# Sequence Changes in a Minibinder Against Uridine Kinase

The target is uridine kinase from Eubacteriales.

Target sequence: MISQILQAIRSLPQDHPAVVAIDGRCASGKTTLAARLKQELHCPVFPLDDFFLRPEQRTPQRLAQPGGNVDYERFAQEVLLPWREGKPFFYRPYNCHTQAFDPAVWVSPGTLAIAEGSYSCHPAFWEQADLHLFLTVDPTVQQQRILARNGPEGWKVFQSKWIPLEERYFTAFSIPQRCELCFDTTNFSFK

Starting design, the first reference: MSRRRQSFEGVQLYVMDASGNERPQPIPEAEREAVRERLRELAAAYPDDPDMQAFLRAVRRAVFG

Folding the sequences together gives this model.
Amino acid sequence: MISQILQAIRSLPQDHPAVVAIDGRCASGKTTLAARLKQELHCPVFPLDDFFLRPEQRTPQRLAQPGGNVDYERFAQEVLLPWREGKPFFYRPYNCHTQAFDPAVWVSPGTLAIAEGSYSCHPAFWEQADLHLFLTVDPTVQQQRILARNGPEGWKVFQSKWIPLEERYFTAFSIPQRCELCFDTTNFSFK
Amino acid sequence: MSRRRQSFEGVQLYVMDASGNERPQPIPEAEREAVRERLRELAAAYPDDPDMQAFLRAVRRAVFG
Repeated sequence: MISQILQAIRSLPQDHPAVVAIDGRCASGKTTLAARLKQELHCPVFPLDDFFLRPEQRTPQRLAQPGGNVDYERFAQEVLLPWREGKPFFYRPYNCHTQAFDPAVWVSPGTLAIAEGSYSCHPAFWEQADLHLFLTVDPTVQQQRILARNGPEGWKVFQSKWIPLEERYFTAFSIPQRCELCFDTTNFSFK
Repeated sequence: MSRRRQSFEGVQLYVMDASGNERPQPIPEAEREAVRERLRELAAAYPDDPDMQAFLRAVRRAVFG
């Protein structure tokens, strides 16, 4: 898996700042893969978890859209567009636990960045990524991993809210079918 | 869900290095003019956005005092 991904990244055009999107199911190992690639490639990782909607943006019309719980406009505007232009920029991580922006991040231009998290392949910025990865995991193993990581109360929230939202998005836009590389991590050990 | 970034108390700004590692400021001296230019661009693009204006004030304070 890792060596195949590294070979694909090495084959990307070098005439513009590159973006690799790592989308996939929660508990499929996206964060671990991104951290490993960051270590190997010495590149930034921009997590979609910093770009969920703020409370005032959560209208019924917006939340009814597949992927509508993500501020995909802000991710494109604050991160992907400036990155692709090769310009330095700020972005404002939104912390959904505190319901406030965390301290801003100043980013210098570079040659490669990773967009990581569910919704990283959203149609609004699909064209801004040069490579689209999709990680999946069997539902039983997904549950086991979420229970181990987040406990039983965390699992209830994932089962009732976050997983159904992701599945609507994946289905509506055929994300697993459109990604150039797909990996099932059910039998993988990410450490 | 992805791992959350750990925040340090009192930090108003992080700087991301070439390897993608974040650290609490300060902004490198060589980059301060790039920050001024970016603040100018954002102010012009979002003149009536209260969240952007609060952000611009916080960044200016953190970088230029």

Nothing here was measured in a laboratory: the structures, and every effect on binding, are a model's predictions.

Round 1. The swaps are Q12I+Y14M+E22I+A34V. In the binder's first loop, Q12 only grazes the target's P103 and A104. Y14, on the first strand, packs on P103 and V105 and pairs backbone to backbone with A104 and W106. E22, on the second strand, packs on V105, and A34, on the first helix, packs on W106. The variant ranks worse, so the reference stays. I12 gains a backbone pairing with A104 and V34 adds P88, while M14 and I22 keep the old contacts. Elsewhere, binder R5 loses its hydrogen bond to Y91. These contacts don't account for the drop.

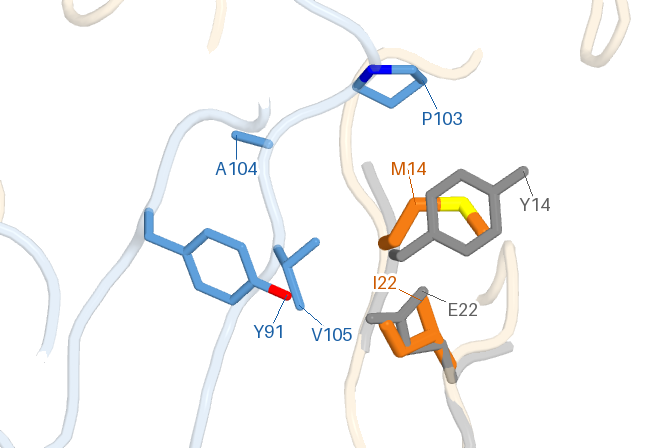
Close-up of Y14M and E22I near the target's Y91, P103, A104 and V105, with old side chains gray, new ones orange and target residues blue. Only one of the repeated predictions is pictured each time, with dashes for its possible hydrogen bonds; the discussion ignores those that don't recur across predictions.

Round 2. S2R+Y14M+I27W+M52E is tried on the same reference. S2 brushes the target's D49, Y14 has the contacts described above, I27 (loop) packs on W106, and M52 (second helix) lies lightly against R92. This set is predicted to be harmful and is dropped. W27 now also packs on F90 and A104, and E52 forms a salt bridge with R92, but the binder shifts and R5 loses its contacts with D50, Y91 and P93. One possible cost is that E52 also sits near the target's E78, a like charge.

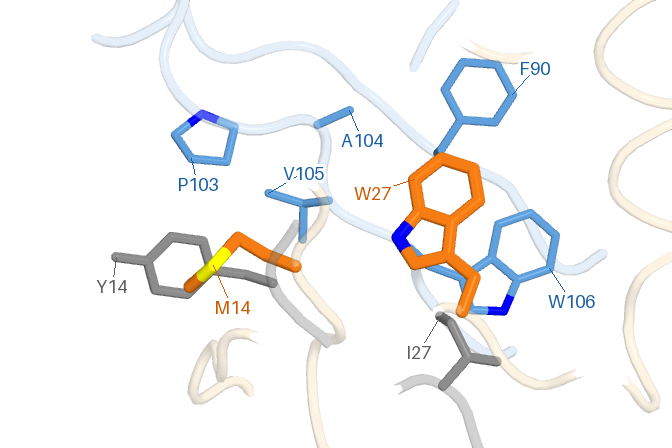
Close-up of Y14M and I27W near the target's F90, P103, A104, V105 and W106.

Round 3. Next comes R3E+Q12L+M16E+S19E. R3 has no steady contact and Q12 a faint one. M16, on the first strand, packs on the target's P44, F46, V105 and V107 and pairs through its backbone with W106. S19, in the following loop, packs on H42. The variant ranks far worse, and the reference is unchanged. The model can't place this binder with confidence, so there are no new contacts to read. A likely contributor is M16E, which would put a charge among mostly apolar residues.

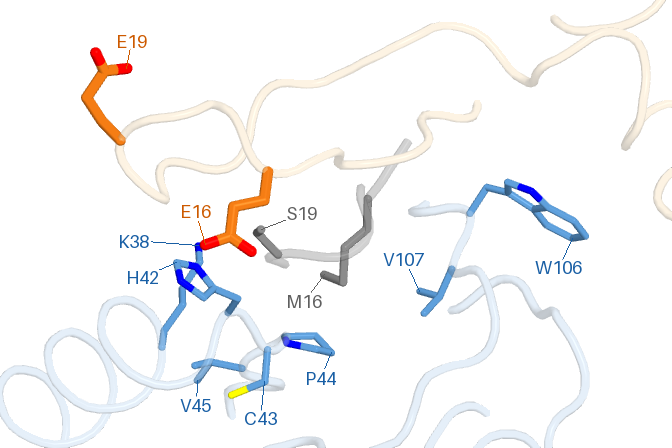
Close-up of M16E and S19E, laid onto the earlier design's pose, near the target's K38, H42, C43, P44, V45, W106 and V107.

Round 4. L13Q+R38Q changes two contact residues. L13 (loop) packs on the target's F90 and A104, and R38 (first helix) packs on W106. The pair is predicted to be very harmful and is not kept. Q38 holds W106, adds F89 and hydrogen-bonds to the backbone of F90, yet Q13 has no steady contact. Polar glutamine probably suits the apolar surface at F90 and A104 less well than leucine does, though the two swaps can't be separated.

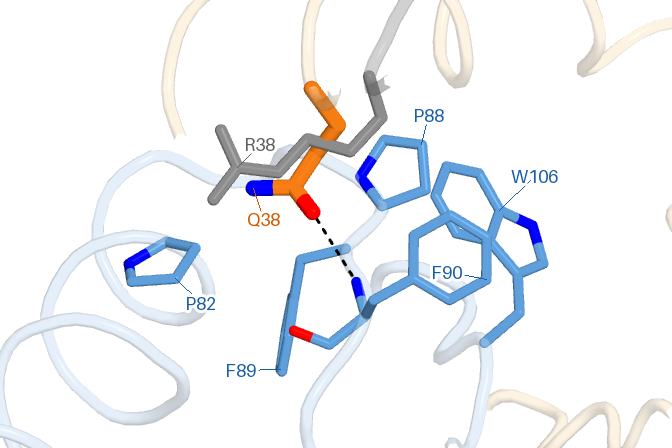
Close-up of R38Q near the target's P82, P88, F89, F90 and W106.

Round 5. The swaps are R5N+I27F. R5, near the binder's start, forms a salt bridge with the target's D50, hydrogen-bonds to Y91 and packs on P93; I27 packs on W106. The result ranks far worse, leaving the reference as it was. F27 still packs on W106, whereas N5 loses all steady contact. Asparagine carries no charge to pair with D50, which may be part of the cost.

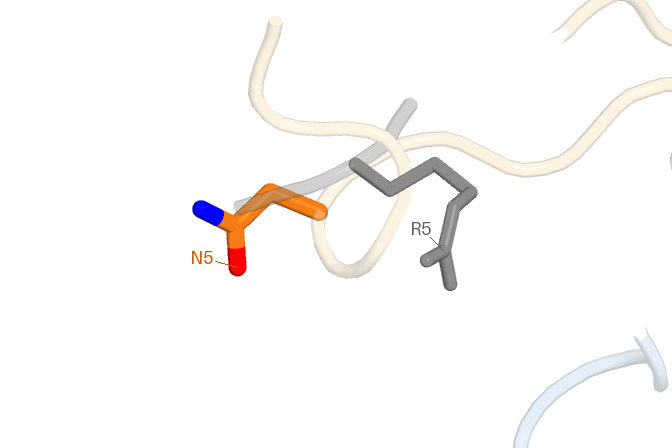
Close-up of R5N, with the old binder laid onto the new pose; no target residue is close enough to be drawn.

Round 6. S2H+G20A+E31N+A34S is spread across the binder. S2 brushes the target's D49. G20, on the second strand, makes a backbone hydrogen bond to K38. On the first helix, E31 hydrogen-bonds to W106 and S108, and A34 packs on W106. Together the four are predicted to be very harmful, so none is adopted. The model gives no trustworthy placement, and the blame can't be assigned to any one swap.

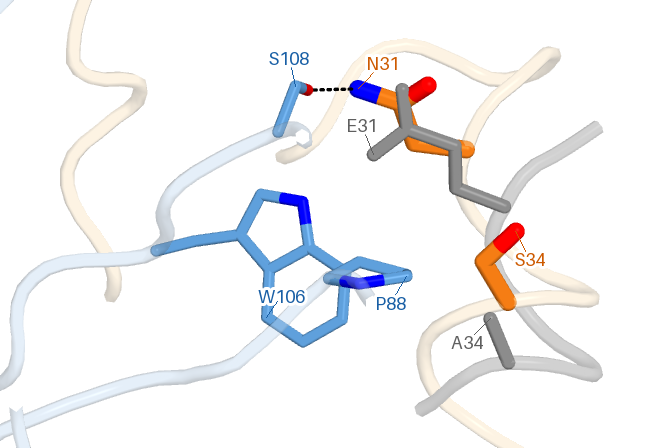
Close-up of E31N and A34S near the target's P88, W106 and S108.

Round 7. Q12V+N21D+L39R+Y46F is built on the starting design, still the reference. Q12 only grazes the target's P103 and A104, N21 (second strand) hydrogen-bonds to K38, L39 (first helix) lightly touches F90, and Y46 (the loop between the helices) lightly touches Q77. This variant ranks better and becomes the new reference, with all four swaps carried forward. V12 packs on F90, A104 and V105, D21 forms a salt bridge with K38, and F46 packs on R74 and Q77, while R39 has no steady contact. R5 gives up its contacts with D50, Y91 and P93 and packs on P103 instead. The opposite charges of D21 and K38 plausibly help, but the gain belongs to the set.

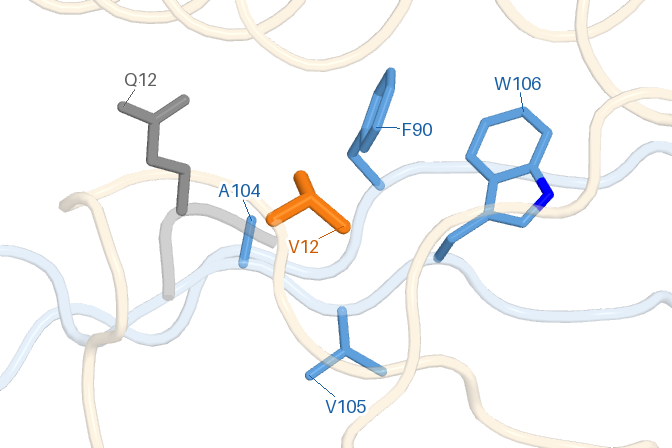
Close-up of Q12V, with the old binder laid onto the new pose, near the target's F90, A104, V105 and W106.

Round 8. On the new reference, S19I+I27V+A45I+F55Y is tried. S19 packs on the target's H42 and makes a backbone hydrogen bond to K38, I27 packs on W106, A45 (first helix) packs on Q77, and F55 (second helix) packs on F90, R92 and A104. The set is predicted to be harmless, ranking about level, and the reference is retained. I19, V27 and I45 keep the old packing. Y55 leaves F90 but packs on F101 and hydrogen-bonds to the backbone of D102 and A104. Tyrosine keeps an aromatic ring, which may be why it is tolerated.

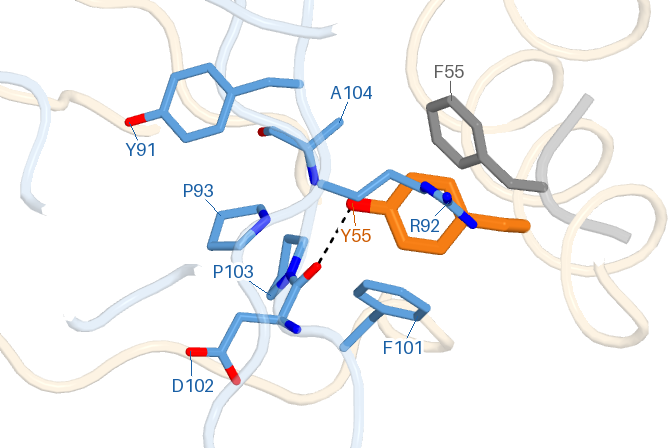
Close-up of F55Y near the target's Y91, R92, P93, F101, D102, P103 and A104.

Round 9. R5K+F55L follows. R5 now packs on the target's P103 and V105, and F55 on F90, R92 and A104. The pair ranks far worse and is set aside. K5 has no steady contact; L55 keeps R92 and A104 but loses F90. Leucine has no aromatic ring, a plausible part of the cost, though R5K may matter as much.

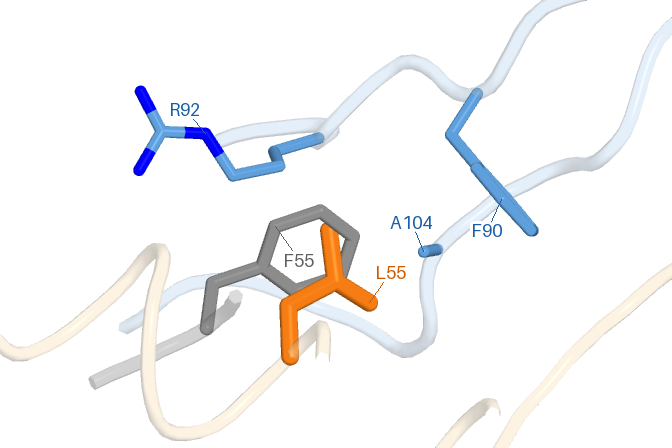
Close-up of F55L near the target's F90, R92 and A104.

Round 10. The swaps are M1L+S19T+E31D+R38L. M1 brushes the target's D49, S19 contacts K38 and H42 as before, and E31 packs on W106. R38 hydrogen-bonds to the backbone of Q77 and packs on P82, F89, F90 and W106. Predicted to be very harmful, the set leaves the reference in place. D31 gains a hydrogen bond to W106 and T19 keeps H42, but L38 retains only F89 and F90. Leucine is shorter than arginine and can't hydrogen-bond through its side chain, which probably contributes.

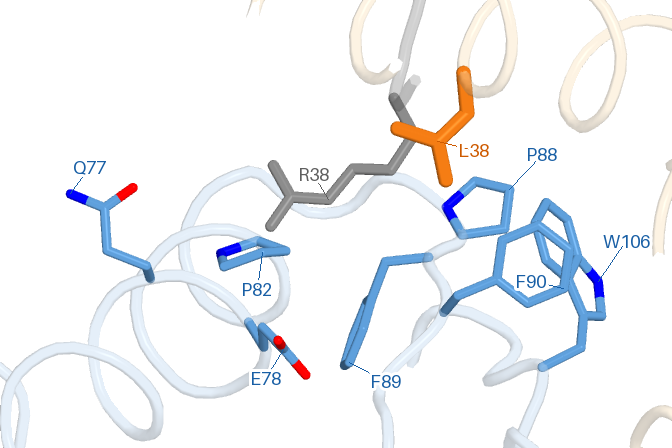
Close-up of R38L near the target's Q77, E78, P82, P88, F89, F90 and W106.

Round 11. V12N+L13A+D17N+D21N is next. V12 packs on the target's F90, A104 and V105; L13 and D17 make only faint contact, with A104 and S108; D21 forms its salt bridge with K38. The variant ranks far worse, and nothing is carried forward. N12 has no steady contact and N21 only grazes K38, while A13 and N17 touch what their predecessors did. The loss of the charge at position 21 is one likely factor among four changes.

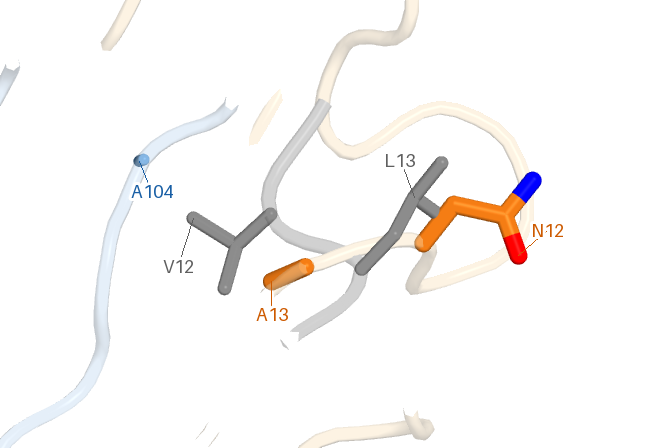
Close-up of V12N and L13A, with the old binder laid onto the new pose, near the target's A104.

Round 12. R4E+G10D+P24R+E31Q mostly alters residues away from the target. R4, G10 and P24 have no steady contact, while E31 packs on the target's W106. The set is predicted to be helpful, and the reference now includes all four swaps. E4, D10 and R24 still touch nothing steadily, Q31 only grazes P88 and W106, and R5 no longer packs on P103. The contacts don't explain this gain.

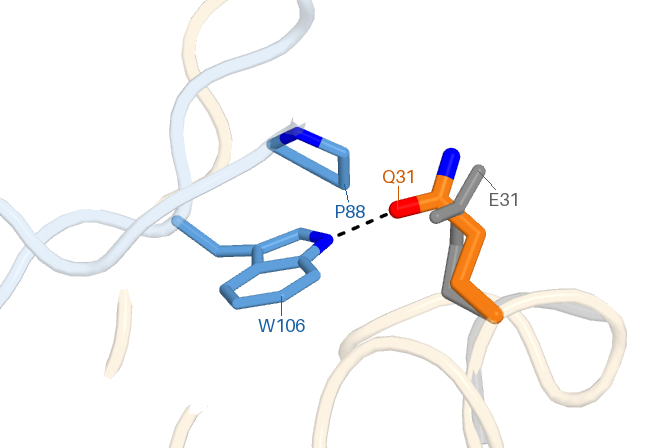
Close-up of E31Q near the target's P88 and W106.

Round 13. M16S+A18Y+F46Y+D51N is tried on that reference. M16 packs on the target's F46, V105 and V107 and hydrogen-bonds with W106 and S108. A18 lies lightly along H42 to P44 and S108 to G110, F46 packs on R74 and Q77, and D51 (second helix) forms a salt bridge with R54. The combination ranks far worse and is rejected. Y18 packs on C43 and P44 and hydrogen-bonds to the backbone of S108, and N51 hydrogen-bonds to R92, but S16 and Y46 barely make contact and the binder shifts. Serine, small and polar, probably can't replace methionine's apolar packing.

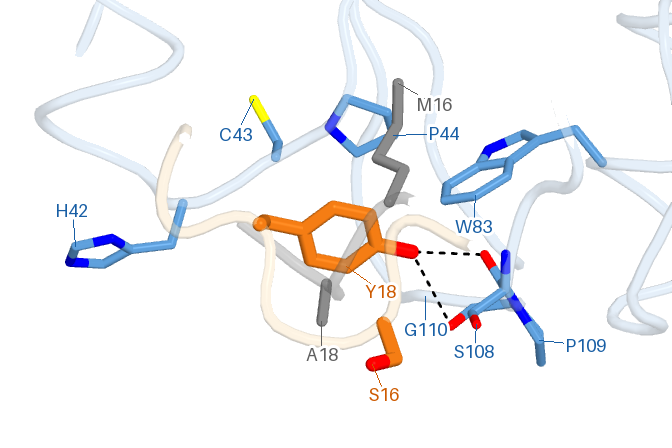
Close-up of A18Y and M16S, with the old binder laid onto the new pose, near the target's H42, C43, P44, W83, S108, P109 and G110.

Round 14. V15R+F46K pairs a strand residue with a loop residue. V15 lightly touches the target's V105 and W106; F46 packs on R74 and Q77. Both swaps together are predicted to be very harmful, so the reference holds. R15 only grazes W106 and K46 only grazes Q77. Lysine swaps an apolar ring for a positive charge near R74, also positive, which may well be unfavorable.

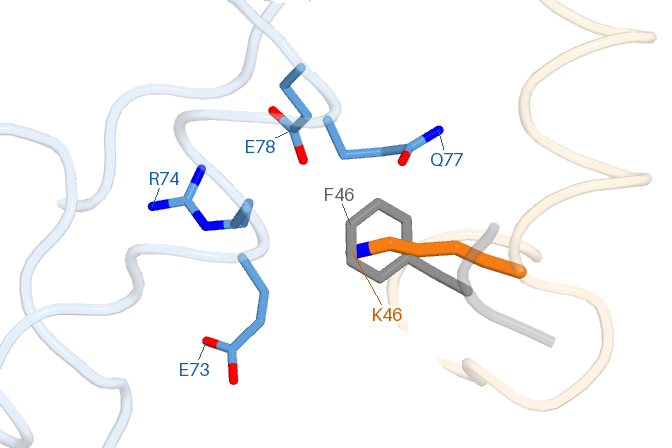
Close-up of F46K near the target's E73, R74, Q77 and E78.

Round 15. In L13M+G20Y+D49R+F55H, L13 lightly touches the target's A104, G20 makes its backbone hydrogen bond to K38, D49 (loop) forms a salt bridge with R54, and F55 packs on F90, R92 and A104. The variant ranks far worse, and the reference is kept. No confident placement emerges, so its contacts can't be compared. D49R would set a positive charge toward a positive R54, a plausible source of trouble.

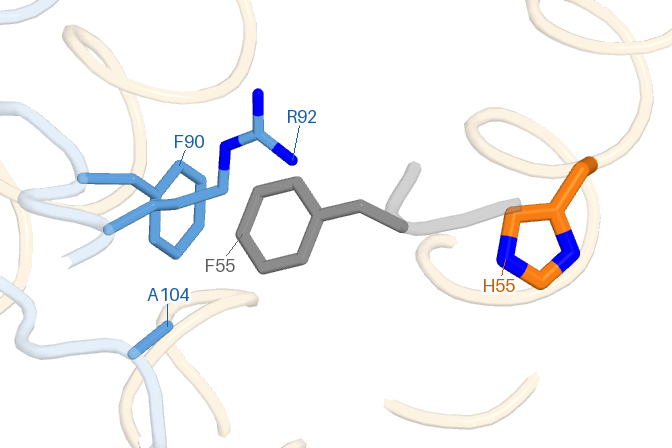
Close-up of F55H, laid onto the earlier design's pose, near the target's F90, R92 and A104.

Round 16. The swaps are G20Q+I27L+D51Q+M52R. G20 hydrogen-bonds to the target's K38 through its backbone, I27 packs on F90 and W106, D51 forms a salt bridge with R54, and M52 packs on E78 and R92. The set is predicted to be very harmful and goes no further. Again the model settles on no reliable placement. Neutral glutamine can't form D51's salt bridge, which may contribute.

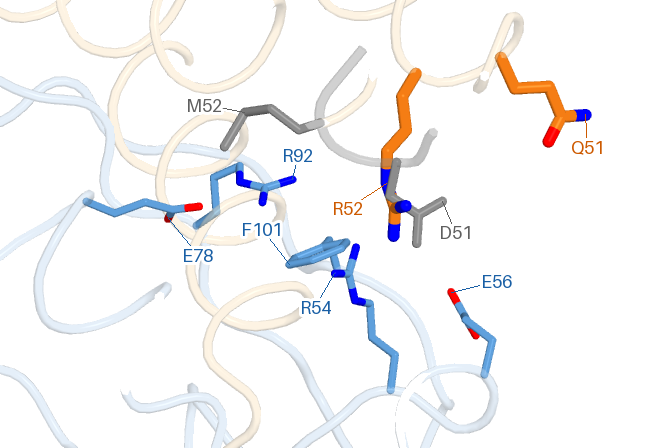
Close-up of D51Q and M52R, laid onto the earlier design's pose, near the target's R54, E56, E78, R92 and F101.

Round 17. A30D+A62E places one acidic residue on each helix, at positions where neither alanine has steady contact with the target. The pair ranks better, and both swaps join the reference. D30 and E62 still touch nothing steadily; the one gain is a backbone pairing between L13 and the target's A104. That doesn't show how the swaps help.

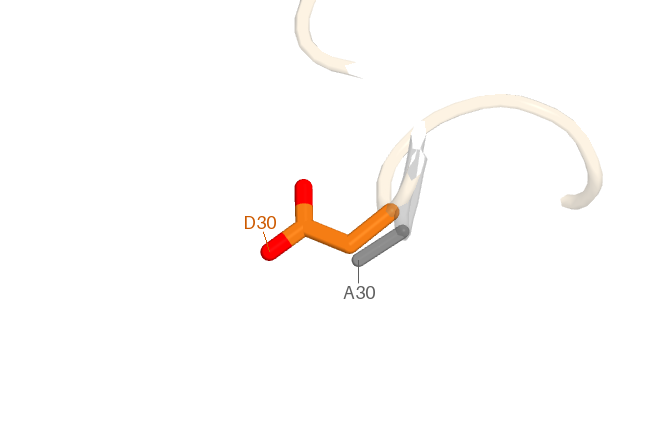
Close-up of A30D; no target residue is close enough to be drawn.

Round 18. D21W+V59I changes D21, which forms a salt bridge with the target's K38, and V59 (second helix), which packs on F90. The variant ranks far worse, and the reference stands. I59 still packs on F90, but W21 only grazes K38. Tryptophan has no charge to offer K38, the likelier cause given that position 59 keeps its contact.

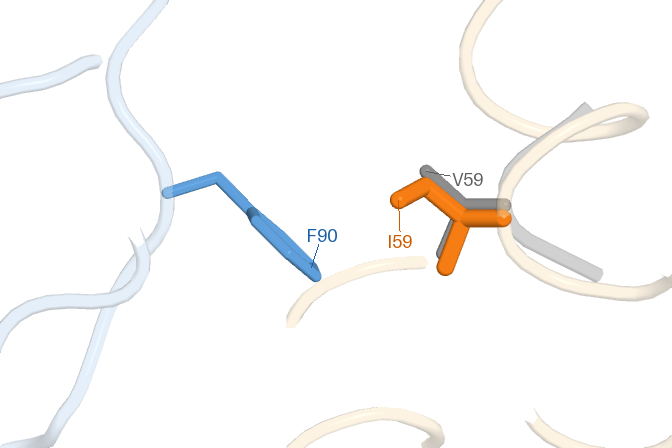
Close-up of V59I near the target's F90.

The overall best is therefore the reference set in round 17. It carries Q12V, N21D, L39R, Y46F, R4E, G10D, P24R, E31Q, A30D and A62E, and is predicted to rank far better than the starting design.

Final design: MSRERQSFEDVVLYVMDASGDERRQPIPEDQREAVRERRRELAAAFPDDPDMQAFLRAVRREVFG

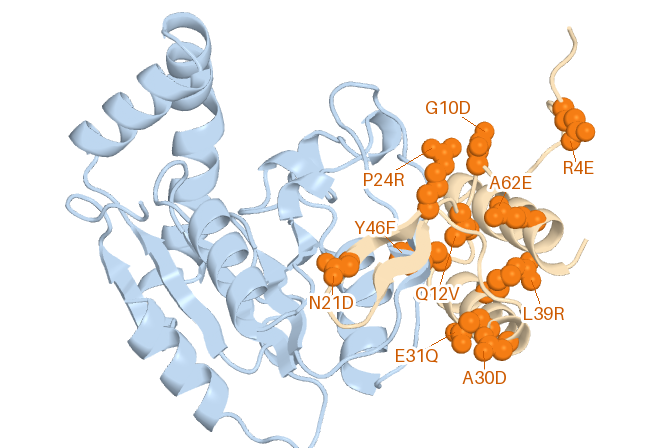
The whole final complex, with the target pale blue, the binder pale orange and the side chains that differ from the start shown as orange spheres.

What this target wants from a binder. No swap was tested alone, so these lessons describe what the predictions favor, not proven effects. The core of the interface is the binder's stretch from V11 to M16, which pairs with the target's strand around A104 to S108. Here the predictions favor apolar side chains: valine at 12, leucine at 13 and methionine at 16. Polar or charged replacements at these positions appear only in sets that rank far worse. Y14 is best left alone, since methionine there appears in two sets that rank worse.

Around this core, acidic residues suit the target's basic ones: D21 faces K38, while D49 and D51 face R54. Sets that remove these charges all rank far worse. On the helices, R38 reaches the backbone of Q77 and packs on neighboring apolar residues, and neither glutamine nor leucine fares well in its place. Position 55 favors phenylalanine; tyrosine seems tolerated, but sets with leucine or histidine rank far worse. Phenylalanine is also favored at 46, and glycine at 20, where every replacement tried belongs to a set that ranks far worse.

Some doubts remain. Both replacements of R5 sit in sets that rank far worse, yet the improved designs lose its original contacts, so its role is unclear. Several swaps that touch nothing also arrive in sets that rank better, for reasons the contacts don't reveal. The predictions advise against charges in the apolar core, like charges facing each other, and the loss of an acidic partner for K38 or R54.